Interviewer: What is the starting design, and how does it sit?

Designer: It is a 93-residue helical minibinder against a DUF4251 domain-containing protein from Bacteroidota. All structures and binding changes here are computed, and none is confirmed by measurement.

Interviewer: These are the sequences.

Target: MKLKFISLLILSFFTHSIVSQEKVKIKTSGFGDESIRIKESGLGDISVRFKDSGFGDFSVGFTKSKFKADYVLKYTGFGDRSVRIKKSGFGDTSIRIKKTGFVDVTIRIKKSGTVDYLIYSKNNYISKSEIVAALINVIKKENRR

Starting binder: SRAALAQSIRDAEGTLIALRDEGVSIVANFESSDVTRKAMDKYRKNISDLESLLKKAKGFNKKKAEHLISVAKHHLSLLEMFLPVALEAEANQ

A model of the two together, with the target as the first chain:
Amino acid sequence: MKLKFISLLILSFFTHSIVSQEKVKIKTSGFGDESIRIKESGLGDISVRFKDSGFGDFSVGFTKSKFKADYVLKYTGFGDRSVRIKKSGFGDTSIRIKKTGFVDVTIRIKKSGTVDYLIYSKNNYISKSEIVAALINVIKKENRR
Amino acid sequence: SRAALAQSIRDAEGTLIALRDEGVSIVANFESSDVTRKAMDKYRKNISDLESLLKKAKGFNKKKAEHLISVAKHHLSLLEMFLPVALEAEANQ
């Protein structure tokens, strides 16, 4: 009886999460911990370009194995932080996404091999806005370099 | 490189998850002190590997390695607490 009680107590402490992931709640309405304004024209606070090959300031990949990811996109419930994506008006940070030309931060997307950051989403498609939202702090850090 | 270091840390995280499952099984099934000590050694190796990676890590990688080390040490301490339970159970057989 005493050994079983001690064993059960020890087991209860094994339940803590091991995975070191940041769960990012994606919001398209209401308030988040941070808001980002996504722009496809004009000036933003930071300009960003996505590339499938060659140089990038950092690399991003995707996984369908949730526990392998560094960032988990959440669309319901709670995350470790929340980001409101805005397509109009003002946000805490505005991000101009450009297809060509000079930008402040270039994001290399890789379909295979090792990457700096792995993202998980339950959805089959992850938009450029969602990638920016998940990695906004990385983007800001690269811009300040 | 930063990407290679990130992957090494992810690999160590996967090992820690497997070790947690092993630790739970050991405690739940009242496994022997010998089995417990072997699992504790695996935790010590995982911690050592992570500490080596931590020396090279900055930013995101550093925070992740620090977290994993903290969790691994916590789980090791749980097995340290279980070891006398295993010894007492063996003595009663």

Designer: Binder helices 1 and 3 lie along the target's hydrophobic N-terminal helix and the following loop, around Phe14 and Ile18. Binder Arg2, Arg10 and Lys64 form salt bridges to an acidic patch including target Asp70 and Asp116. Each variant is compared with the parent, the best design so far. Replaced residues are always the binder's, and their partners the target's.

Interviewer: What happens with His67Lys and Leu78Asn, both in helix 3?

Designer: His67 hydrogen-bonds to the Ile18 backbone and touches Ser20, while Leu78 rests against Phe13 and Phe14. Computed binding goes down. Asn78 adds a bond to the Phe13 backbone, but Lys67 loses the one to Ile18, which may be the cost.

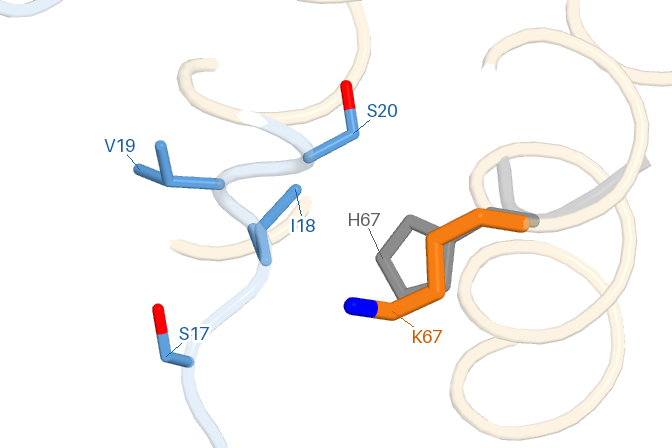
His67Lys near target Ile18 and Ser20, with the old side chain gray, the new one orange and target residues blue. Only one of the repeated predictions is pictured each time, with dashes for its possible hydrogen bonds; a bond that most other predictions lack is treated as absent in the text.

Interviewer: And Glu13Met in helix 1, with Leu79Phe in helix 3?

Designer: Glu13 bonds to the Ser20 backbone, and Leu79 grazes Phe14. The pair is predicted to weaken binding greatly. No reliable pose emerges, so neither replacement can be singled out.

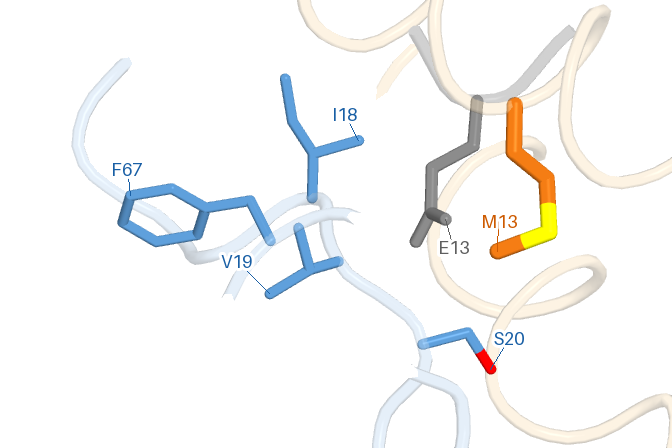
Glu13Met overlaid on the parent's pose, near target Ser20 and Phe67.

Interviewer: What about Arg10Leu, in helix 1?

Designer: Arg10 pairs with Asp70, bonds to the backbones of Val115 and Asp116, and touches Leu118. Computed binding drops steeply. The binder shifts, Leu10 meets Asn137, and binder Arg2 loses Asp116. Leucine offers neither charge nor side-chain hydrogen bonds, so an anchor is probably gone.

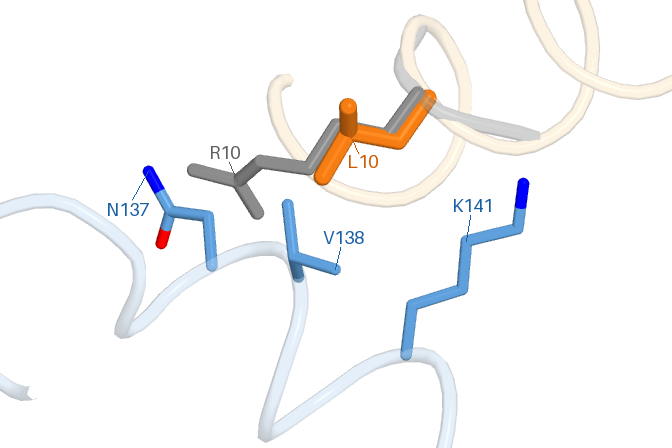
Arg10Leu near target Asn137 and Lys141, with the parent overlaid on the new pose.

Interviewer: How do Phe60Arg and His67Thr fare in helix 3?

Designer: Phe60 lies against Asp70, Tyr71 and Tyr117, and His67 holds Ile18 and Ser20. The variant is far inferior by the score. Arg60 only skims its neighbors and Thr67 has no lasting partner, so two footholds apparently fail together.

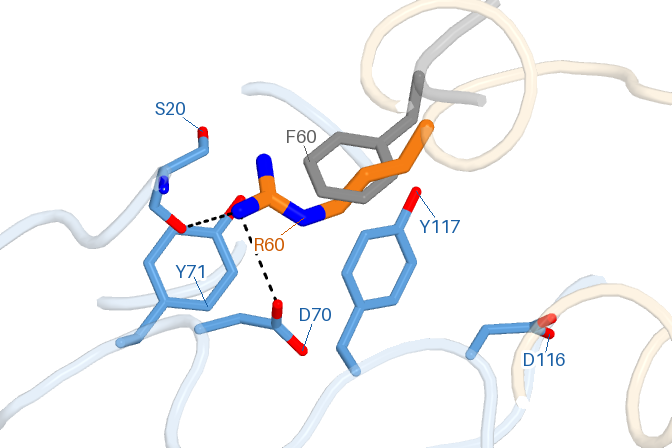
Phe60Arg beside target Asp70, Tyr71 and Tyr117.

Interviewer: Suppose Val24Leu, in helix 1, joins Leu78Tyr?

Designer: Val24 touches Leu11 and Phe14, and Leu78 touches Phe13 and Phe14. This is predicted to destabilize the complex. Tyr78 keeps both partners, but Leu24 loses Leu11. The bulkier pair may fit less well.

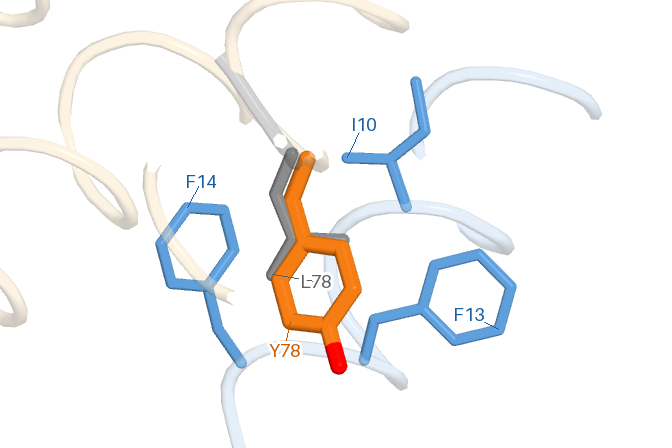
Leu78Tyr beside target Phe13 and Phe14.

Interviewer: What does Leu16Lys do in helix 1?

Designer: Leu16 sits against Ile18. Computed binding falls sharply, and the pose becomes uncertain. A charged side chain is probably unwelcome beside that hydrophobic residue.

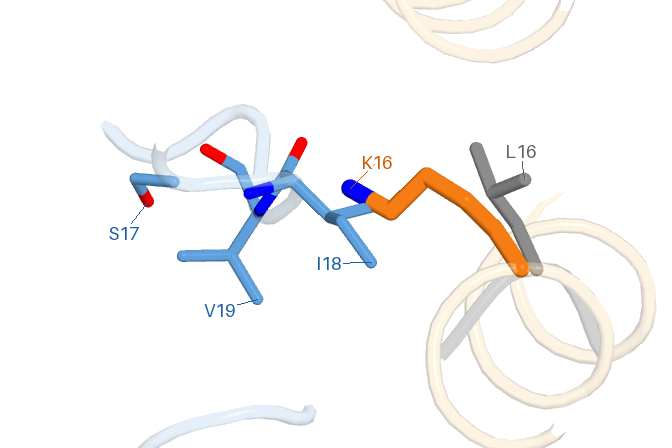
Leu16Lys overlaid on the parent's pose, near target Ile18.

Interviewer: And Gly23Ala, farther along that helix?

Designer: Gly23 hardly reaches Phe14. The replacement is predicted to strengthen binding, and the variant becomes the parent. The added methyl group rests on Phe14, likely filling a gap, and alanine also favors a helix more than glycine does.

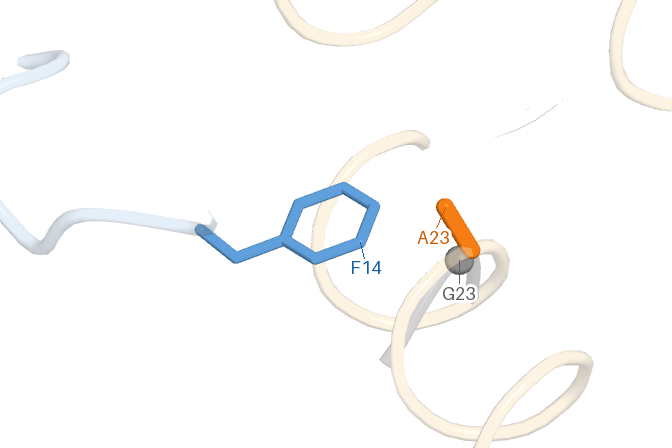
Gly23Ala beside target Phe14.

Interviewer: What about Glu13Gln with Tyr43Trp, in helix 2?

Designer: Glu13 bonds to the Ser20 backbone, while Tyr43 brushes Phe14. Computed binding goes up, and both carry forward. Gln13 touches Val19 and bonds to the backbones of Ser20 and Phe67, whereas Trp43 only grazes Ile18. An amide can both donate and accept hydrogen bonds, which may help, though neither replacement is isolated.

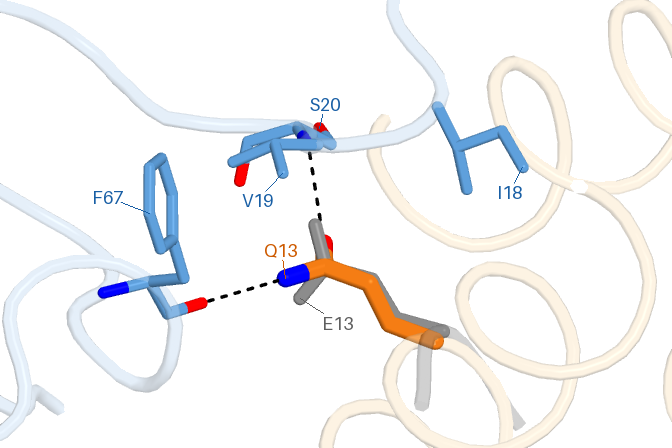
Glu13Gln among target Val19, Ser20 and Phe67.

Interviewer: How about Leu68Ala and Leu78Val, in helix 3?

Designer: Leu68 contacts Ile18, and Leu78 contacts Phe13 and Phe14. The variant is inferior by the score. Val78 keeps its partners, but Ala68 scarcely reaches Ile18, and binder Gln13 loses its backbone bonds. Thinner packing around the target loop may be responsible.

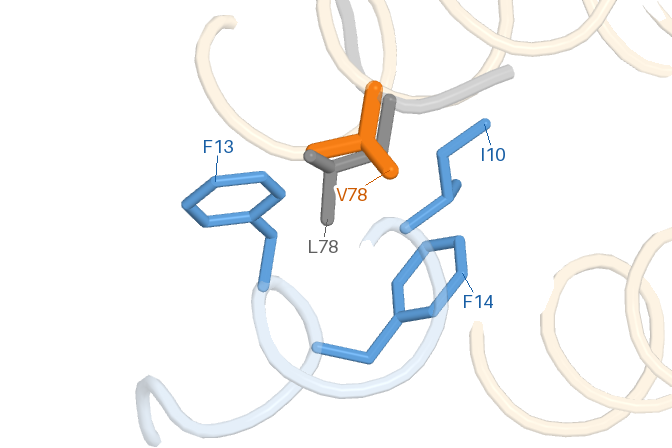
Leu78Val beside target Phe13 and Phe14.

Interviewer: And Asp21Ala in helix 1, with Met81Gln in helix 3?

Designer: Asp21 has no consistent partner, and Met81 touches Ile10. Together they are predicted to stabilize the complex, giving a new parent. Ala21 remains out of contact, Gln81 meets Leu9, and binder Arg20, Ala23 and Val24 gain Phe13. The target helix seems to settle differently, but which replacement drives that is unclear.

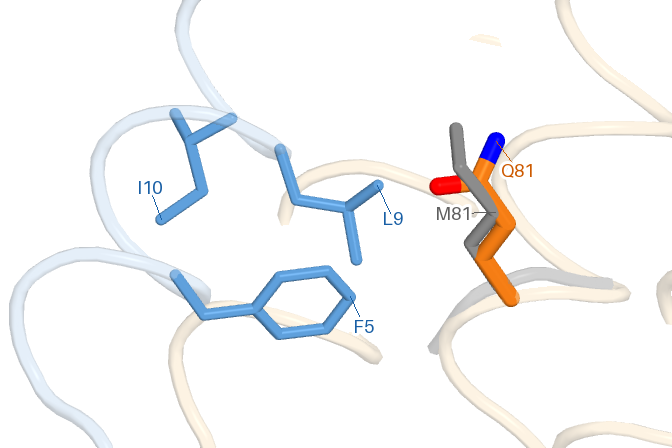
Met81Gln near target Leu9 and Ile10.

Interviewer: What comes of Phe60Met with Leu78Asn?

Designer: Phe60 lies against Asp70, Tyr71 and Tyr117, and Leu78 now touches Leu9, Ser12 and Phe13. Computed binding is about level, so the parent stays. Met60 keeps the same partners, suggesting an aromatic ring is optional, and Asn78 hydrogen-bonds to Ser12.

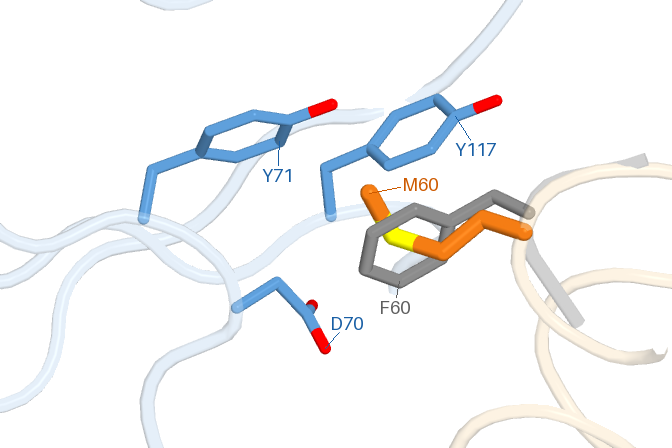
Phe60Met beside target Asp70, Tyr71 and Tyr117.

Interviewer: And Arg20Val, in helix 1, with Leu68Ile?

Designer: Arg20 spans Phe13, Phe14 and Ile18, and Leu68 touches Ile18. The variant roughly ties by the score and is not kept. Val20 makes only glancing contact and Ile68 moves to Ser20. New packing, including binder Trp43 against target Ile18, may compensate.

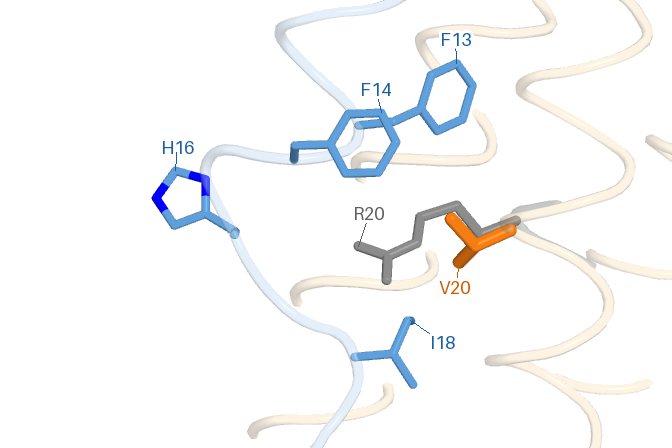
Arg20Val near target Phe13, Phe14 and Ile18.

Interviewer: What of Ala6Leu in helix 1, with Phe30Tyr in the following loop?

Designer: Ala6 just brushes Val115 and Asp116, and Phe30 touches Ile6. The pair is predicted to destabilize the complex severely. Tyr30 keeps Ile6, while Leu6 meets Asp116 and binder Ala3 loses its packing there. Leucine may crowd the acidic patch, though tyrosine could contribute.

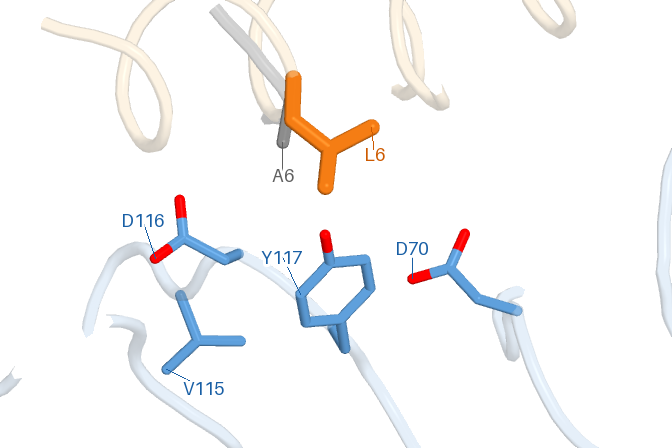
Ala6Leu beside target Val115 and Asp116.

Interviewer: How does Phe82Arg do, in helix 3?

Designer: Phe82 rests on Ile6 and Leu9. It is predicted to weaken binding when replaced. Arg82 hydrogen-bonds to Ser7, which apparently cannot repay the lost hydrophobic packing.

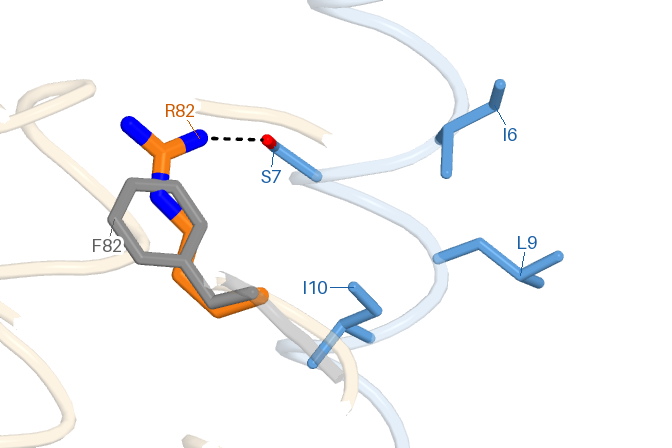
Phe82Arg near target Ile6, Ser7 and Leu9.

Interviewer: And Gln13Thr with Phe30Met?

Designer: Gln13 touches Val19 and bonds to the Ser20 and Phe67 backbones, while Phe30 contacts Ile6. Computed binding is essentially unchanged, and the parent stands. Met30 keeps Ile6, and Thr13 keeps only Val19, so those backbone bonds seem dispensable in this pairing.

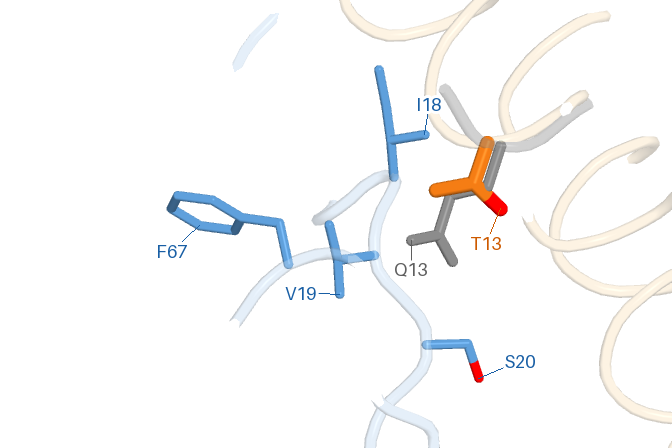
Gln13Thr near target Val19, Ser20 and Phe67.

Interviewer: What happens with Arg10Lys and Arg20Met?

Designer: Arg10 grips Asp70 and the Val115 and Asp116 backbones, and Arg20 covers Phe13, Phe14 and Ile18. Computed binding goes down heavily. Met20 retains its partners, but Lys10 hardly engages, and binder Arg2 loses Asp116. As with leucine, the likely problem is losing arginine's reach and multiple hydrogen-bond donors. Charge alone appears insufficient.

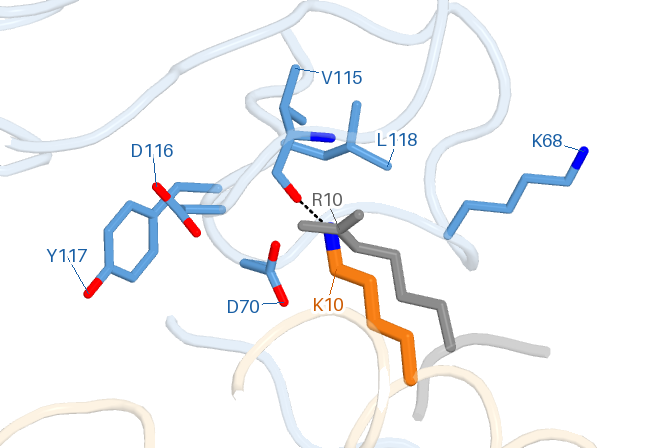
Arg10Lys near target Asp70, Val115 and Asp116.

Interviewer: And Gly59Ser, in the loop before helix 3, with Leu78Met?

Designer: Gly59 skims Lys141, and Leu78 touches Leu9, Ser12 and Phe13. This variant is inferior by the score. Ser59 bonds to Lys141, but Met78 moves to Phe13 and Phe14, and binder Arg20 and Ala23 lose Phe13. That rearrangement may outweigh the new bond.

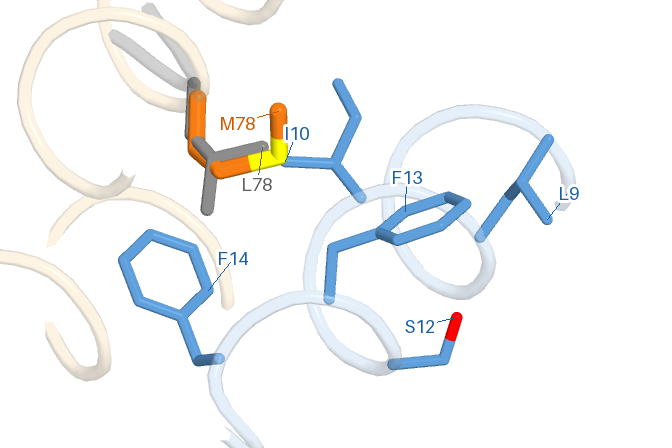
Leu78Met near target Leu9, Ser12, Phe13 and Phe14.

Interviewer: Which design is best overall?

Designer: The one carrying Glu13Gln, Asp21Ala, Gly23Ala, Tyr43Trp and Met81Gln. It is far superior to the start by the score, with a confidently predicted interface.

Final binder: SRAALAQSIRDAQGTLIALRAEAVSIVANFESSDVTRKAMDKWRKNISDLESLLKKAKGFNKKKAEHLISVAKHHLSLLEQFLPVALEAEANQ

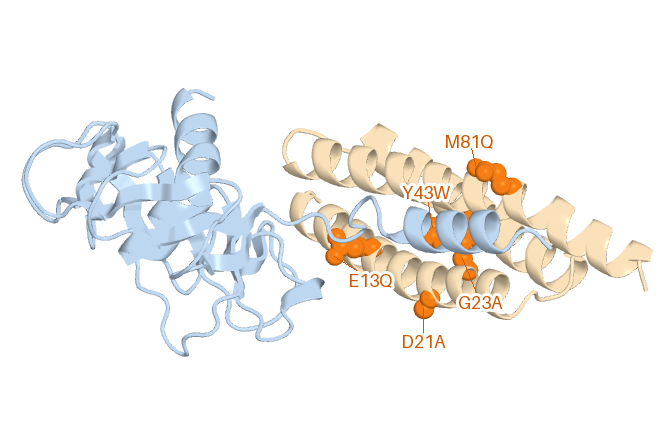
The final complex, with the target pale blue, the binder pale orange and side chains that differ from the start as orange spheres.

Interviewer: What does this target want from a binder?

Designer: The predictions favor arginine at binder position 10, facing target Asp70 and the Val115 and Asp116 backbones, with binder Arg2 and Lys64 supplying further salt bridges. They favor hydrophobic packing from binder Leu16 on target Ile18 and binder Phe82 on target Ile6 and Leu9, plus alanine over glycine at binder position 23.

Evidence from paired replacements is less certain. In the binder, it favors phenylalanine or methionine at 60, histidine at 67, leucine or isoleucine at 68, glutamine or threonine at 13, and a small residue at 6. Binder position 20 seems more forgiving, and no variant replacing Leu78 improves on its parent. The predictions argue against replacing Arg10, even with lysine, and against putting positive charge at binder positions 16 or 82, where the target offers hydrophobic side chains.